Side-chain replacements in a nanobody against TonB

The target is protein TonB from Chromatiaceae: MHAGTTPSKRTESRTEQTGVDRPARPIAGNPPPRYPRRARRQGVEGRVLIRVVVGADGRVGATTLIESSGHRLLDDAALRAVARWRFAPAWQAGRAVAAQLTVPVIFRLESG

The starting binder is this nanobody, numbered sequentially along its chain: QVQLVESGGGLVQAGGSLRLSCAASGIIEDIDSMGWYRQAPGKERELVAGIFFDDGTKYYADSVKGRFTISRDNAKNTVYLQMNSLKPEDTAVYYCAAGSPDDPFDNYWGQGTQVTVSS

Here is the predicted structure of the unmutated complex.
């Protein structure tokens, strides 16, 4: 589904990776970041946005911190985890291609 | 709230075949993909194969391409891993995983099934 003609009632939540037939997307079972012990003890929460280059082999190449959580411990944990993630690669014209996407990593403490 | 049950593991000679199954049950509405991982003693868990439910896209680790095939039975919420031309290096516990790519903290895992390939 492509957006961008006239306004419509359709809501698009698809990953937008311009110029590809299939977007890169994370596989099931990627390990979550470990909540840093000191951050958990201090009650620190936040969201980290990371731009990820996914190679044609589905592996993570470059990562760029787009939005800090405001806490270095959370940012570092997110970057380390995403660097080990695997993706289904993007496809264009029947070939796997490198692509970029932005990945949110959210740290929430579950109260019980 | 989602249970994954693997089956089909066992002992097989090199060059042989096995078919693993992973049946999903429970509240399965938010699962959009399933995959297989494996872990040999002393090694990290590694991706083997996976499938997305929406368009049937499949992915494989390089080490298993051409030998392993993942497939899905939509009516049974079951994913299969056909393993052909097995090698001793394929010996591991095989785990099924399921989740949504939108929630990296909420993956479901099965208990694992042992695959042993003798030379």
């Amino acid at each position: 589904m492509h957006a961008g003609t006239t306004p419509s009632k359709r809501t698009e939540s698809r990953t937008e990776q311009t110029g590809v037939d299939r977007p890169a997307r994370p596989i099931a079972g990627n390990p979550p970041p470990r909540y840093p012990r000191r951050a958990r003890r201090q009650g620190v929460e936040g969201r980290v946005l990371i731009r990820v280059v996914v190679g044609a082999d589905g592996r993570v190449g470059a990562t760029t911190l787009i939005e800090s959580s405001g806490h270095r411990l959370l940012d570092d944990a997110a970057l380390r985890a995403v660097a080990r993630w695997r993706f289904a690669p993007a496809w264009q014209a029947g070939r796997a291609v490198a692509a970029q996407l932005t990945v949110p990593v959210i740290f929430r403490l579950e109260s019980g | 709230q989602v249970q994954l049950v693997e089956s089909g593991g066992g002992l097989v000679q090199a060059g042989g075949s096995l078919r693993l199954s992973c049946a999903a049950s429970g509240i399965i509405e938010d699962i959009d993909s399933m995959g297989w991982y494996r872990q040999a003693p002393g090694k990290e868990r590694e991706l083997v194969a996976g499938i997305f439910f929406d368009d049937g896209t499949k992915y494989y680790a390089d080490s298993v391409k051409g030998r392993f095939t993942i497939s899905r039975d939509n009516a049974k919420n079951t994913v299969y891993l056909q393993m052909n031309s097995l090698k001793p290096e394929d010996t591991a516990v095989y785990y099924c995983a399921a989740g949504s790519p939108d929630d990296p903290f909420d993956n479901y895992w099965g208990q694992g099934t042992q695959v042993t390939v003798s030379s």

All structures here are models, so every effect on binding is a prediction rather than a measurement.

The A98L+G99E variant shows much poorer predicted binding. In the parent, both CDR3 residues only graze target A28, and the variant has no reliable pose. Longer side chains may not fit here, but neither replacement can be blamed individually.

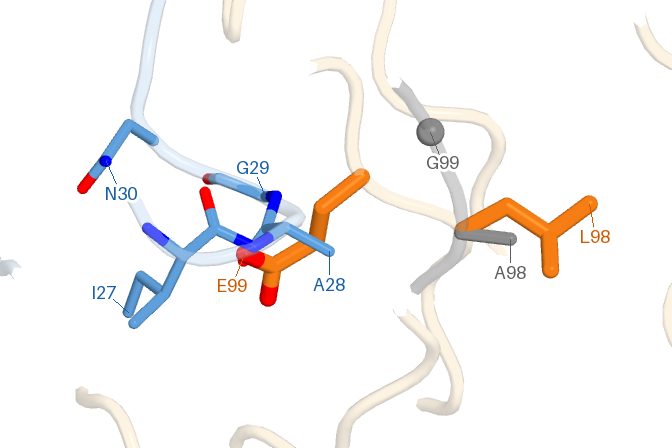
A98L+G99E is overlaid on the parent's pose near target I27, A28, G29 and N30, with old side chains gray, new ones orange and target residues blue. In every panel, a dashed line is a polar contact in that particular model; the text goes by what most predictions agree on, which may be fewer bonds.

If the binder is given G35I, it is expected to bind far worse. G35 in CDR1 lies at the edge of contact with target A28, and with isoleucine the complex cannot be modeled confidently. Glycine has no side chain, so a branched one probably demands space that is unavailable.

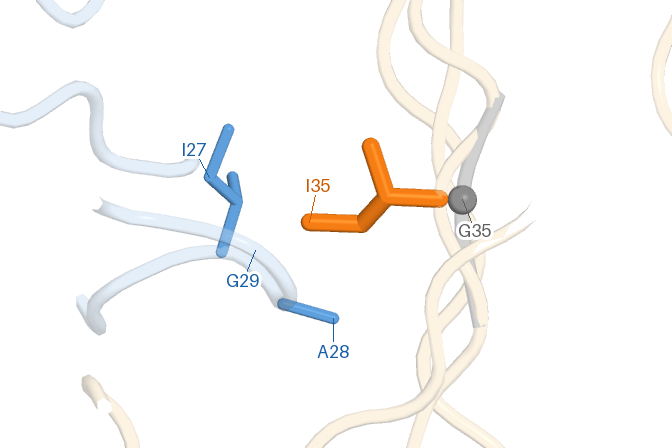
G35I is overlaid on the parent's pose beside target I27, A28 and G29.

For F52V+A98L, predicted affinity is lower than the parent's. The CDR2 ring of F52 rests against target R25 and A88, a span that valine would struggle to cover, while A98 again gains bulk near target A28. No dependable pose emerges, and either replacement could be responsible.

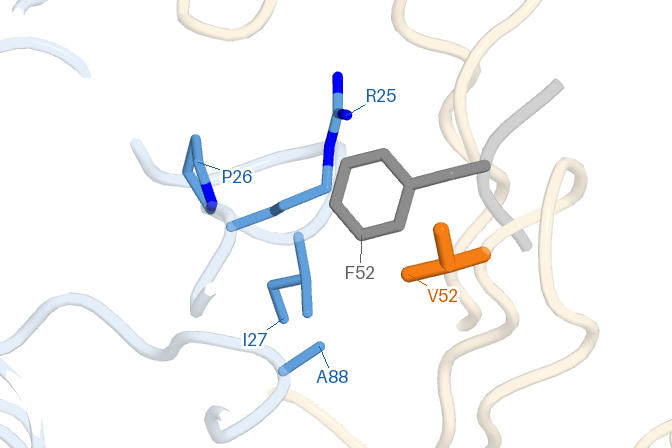
F52V is shown with target R25, P26, I27 and A88.

D106K is predicted to make the nanobody a tighter binder. Neither aspartate nor lysine holds a steady target contact at this CDR3 position, so the contacts do not explain the gain. This variant becomes the parent.

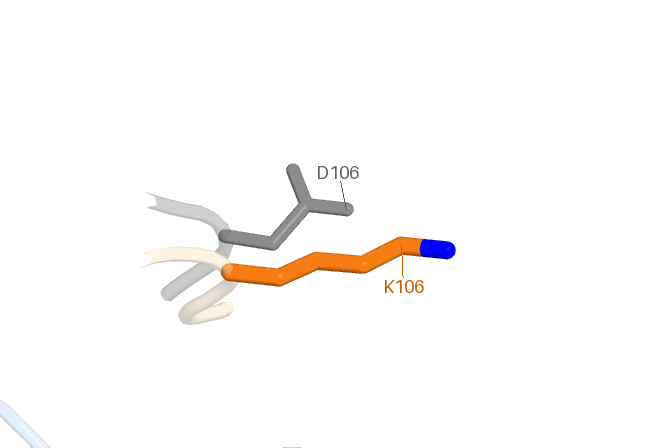
D106K is shown, with no target residue close enough to draw.

The D55Y variant shows weaker predicted binding. D55 in CDR2 forms a salt bridge with target R25, whereas the uncharged tyrosine lies against target R22. The pose shifts, costing binder T57 its hydrogen bond to R25, binder P104 its packing on target W85, and binder N107 its packing on target G29. The aspartate seems to help hold the whole arrangement in place.

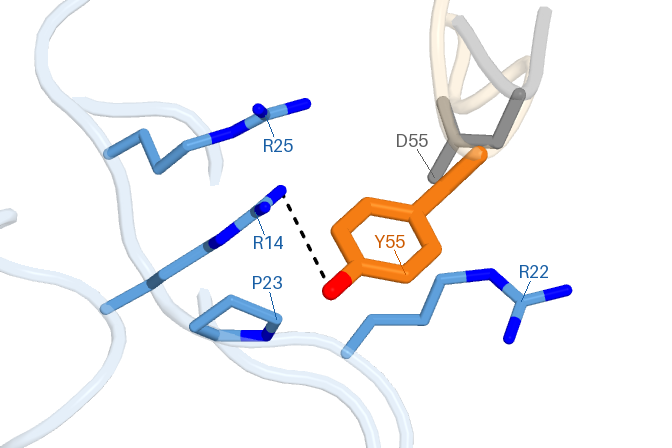
D55Y is shown with target R14, R22, P23 and R25.

Given S33V, the binder is expected to bind about as well as before. In CDR1, valine turns serine's glancing touch on target A28 into nonpolar packing. That suits an alanine partner but brings no clear benefit, and the parent is retained.

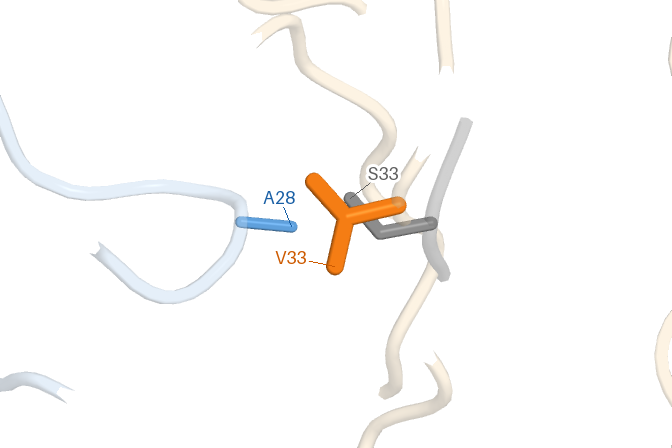
S33V is shown beside target A28.

With P104D, predicted affinity falls. The binder's CDR3 proline sits against target W85, while aspartate only brushes target T6 and I106 in a shifted pose. Binder F52 gains packing on target P26, but this apparently cannot make up for exchanging a rigid, nonpolar ring for a charge.

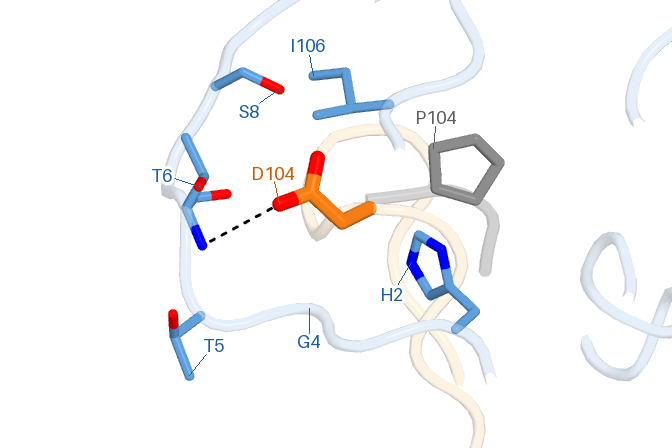
P104D is shown near target T5, T6 and I106, with the parent overlaid on the new pose.

F105G is predicted to make the nanobody a much tighter binder. The CDR3 phenylalanine packs against target P32, P33 and V105, and glycine makes only light contact with target N30, P31, P32 and W85. However, binder F52 and P104 now both pack on target P26, and binder D103 on target I106. Removing the ring may let the loop settle more closely, so even a side chain with good contacts can be an obstacle. This variant is the new parent.

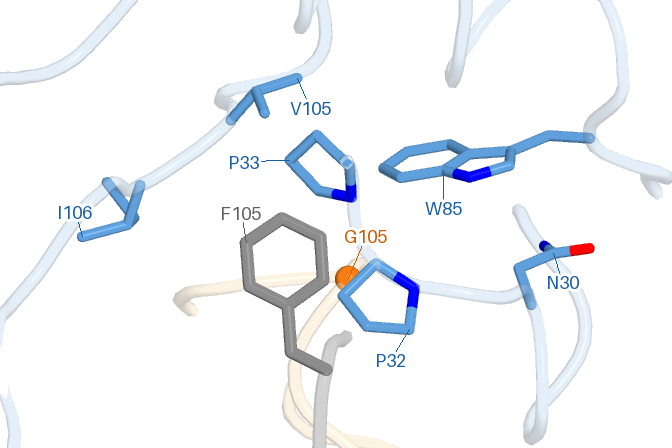
F105G is shown with target N30, P32, P33, W85, V105 and I106.

The A97R variant shows far poorer predicted binding. A97, at the base of CDR3, lightly touches target A28 and G29, and arginine leaves no trustworthy pose. A long, charged side chain probably cannot be accommodated so near this stretch of target backbone.

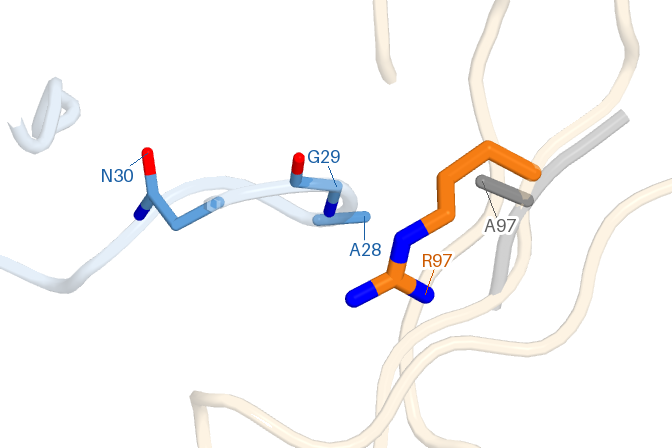
A97R is shown with target A28, G29 and N30.

If the binder receives S33V+G99A, it is predicted to bind better. V33 again packs on target A28, A99 grazes that residue as glycine did, and binder K106 gains a salt bridge with target E110. S33V alone was neutral in an earlier parent, which hints at a role for alanine, perhaps in stiffening CDR3, but G99A is not tested alone. Both replacements are carried forward.

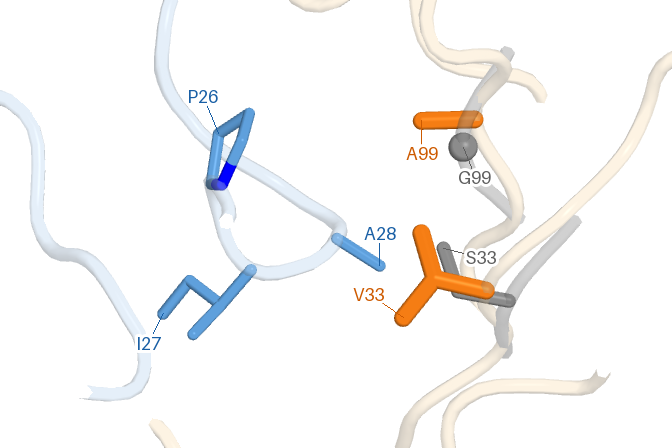
S33V+G99A is shown with target P26, I27 and A28.

For Y59G, predicted affinity is far below the parent's. Y59 in CDR2 packs against target I27 and hydrogen-bonds to the backbone of target A28. Glycine offers neither the ring nor the hydroxyl, which plausibly explains why no convincing pose remains.

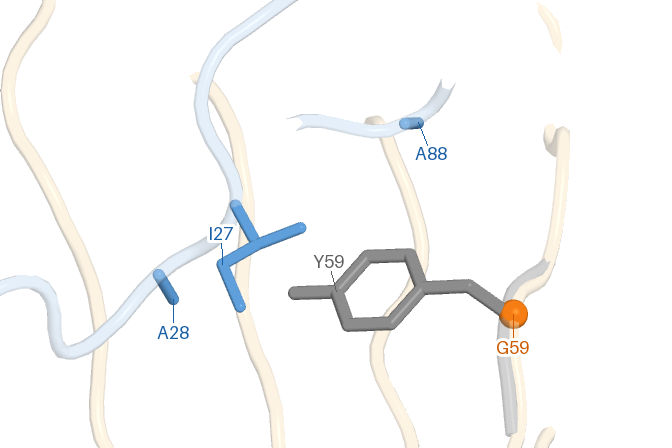
Y59G is overlaid on the parent's pose near target I27, A28 and A88.

D54G leaves predicted binding neither tighter nor looser. The CDR2 aspartate's salt bridge with target R25 disappears, and glycine makes no lasting contact. Neighboring binder D55 may be enough to satisfy that arginine. The parent keeps D54.

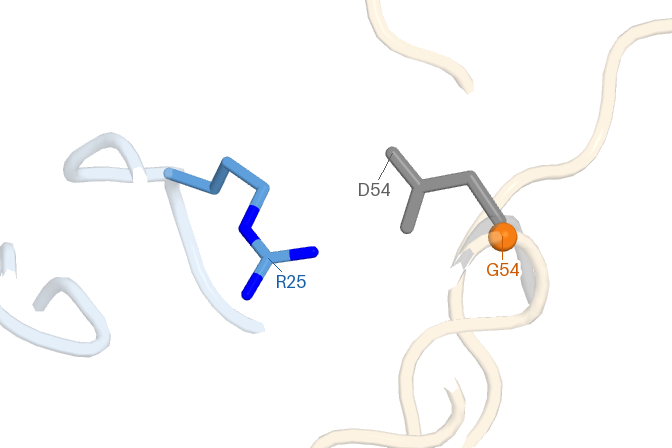
D54G is shown beside target R25.

The P104L variant shows much weaker predicted binding. The binder's proline fits against target P26, W85 and P104, while leucine keeps W85 but trades the others for target V103. Binder A99 gains packing on target A28, and binder K106 loses its bridge to target E110. Since aspartate also fared poorly here, proline's shape and backbone constraint probably matter more than nonpolar character alone.

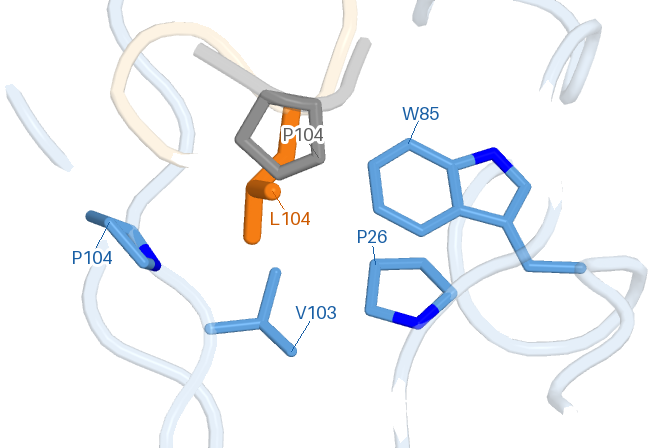
P104L is shown with target P26, W85, V103 and P104, with the parent overlaid on the new pose.

Given M34V, the binder is expected to bind no differently. Methionine and valine at this CDR1 position both scarcely reach target A28, so the interface changes little. The parent stays as it is.

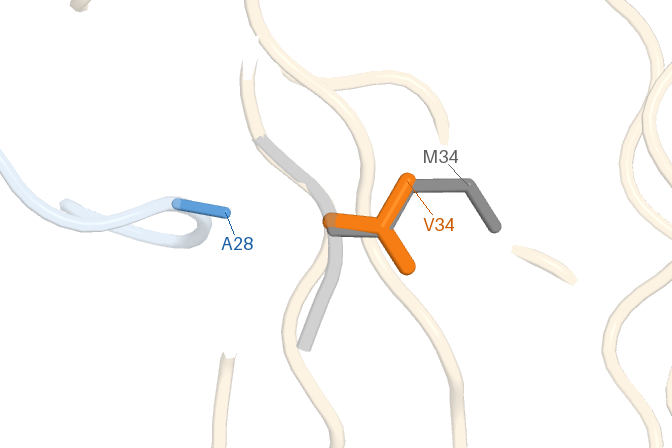
M34V is shown near target A28.

With T57V, predicted affinity is similar to the parent's. T57 in CDR2 hydrogen-bonds to target R22 and R25 and packs against R22. Valine has nearly the same shape without the hydroxyl and keeps only the packing, suggesting that those hydrogen bonds add little. It is not adopted.

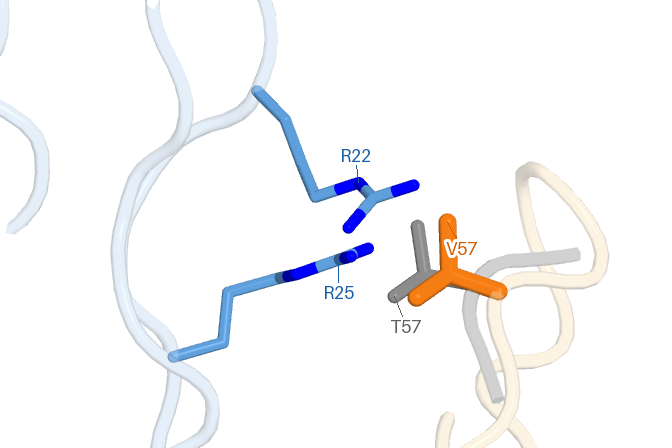
T57V is shown with target R22 and R25.

D102S makes no real difference to predicted binding. Either residue at this CDR3 position just skims target P104 and I106. The bridge from binder K106 to target E110 is lost without evident cost, so it too appears dispensable. The parent is unchanged.

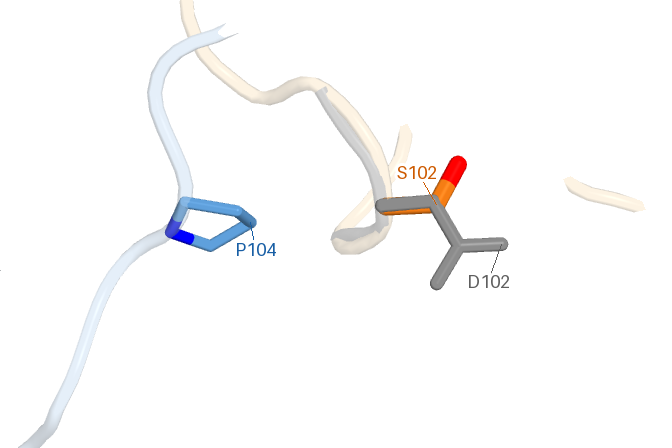
D102S is shown near target P104.

The G35F variant shows far poorer predicted binding. Where glycine narrowly reaches target A28, phenylalanine leaves no credible pose. Like isoleucine before it, the ring probably fills space needed for the two proteins to meet.

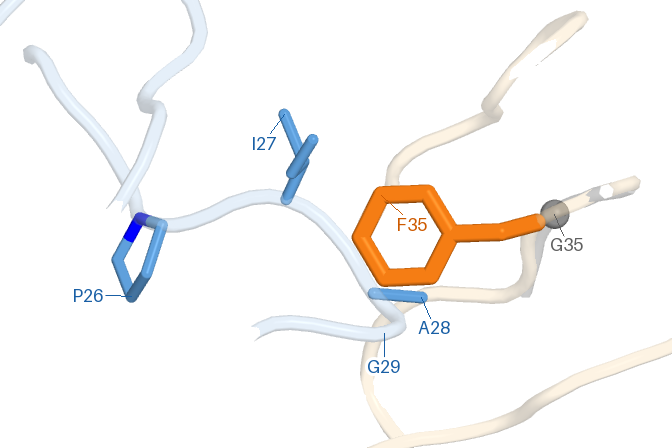
G35F is overlaid on the parent's pose beside target P26, I27, A28 and G29.

The best design is S33V+G99A+F105G+D106K, which has a confidently modeled interface and is predicted to bind far better than the starting nanobody.

Its sequence is: QVQLVESGGGLVQAGGSLRLSCAASGIIEDIDVMGWYRQAPGKERELVAGIFFDDGTKYYADSVKGRFTISRDNAKNTVYLQMNSLKPEDTAVYYCAAASPDDPGKNYWGQGTQVTVSS

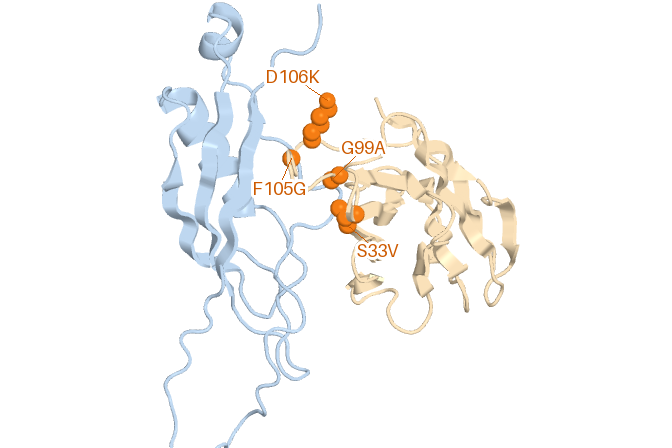
The final complex has the target in pale blue, the binder in pale orange and side chains that differ from the start as orange spheres.

The predictions favor a binder that fits closely around the target loop from R25 to N30. Binder Y59 supplies a ring for target I27 and a hydrogen bond to the A28 backbone, and F52 covers target R25, P26 and A88. Framework Y37, L47 and W109 also line this loop, and binder N107 hydrogen-bonds to the backbone of target G29 and N30, although none of these four is varied.

Near target A28, the models favor small binder residues: glycine at 35, alanine at 97 and probably 98, and alanine at 99 alongside valine at 33. Further along CDR3, they favor proline at 104 against target P26 and W85, glycine at 105, and lysine over aspartate at 106. Target R25 is best met by an aspartate at binder position 55, while binder positions 34, 54, 57 and 102 tolerate the replacements tried.

The predictions argue against adding bulk at binder positions 35 and 97, restoring the ring at 105, or giving up Y59, P104 or D55. A light contact with this target is no sign of room to grow.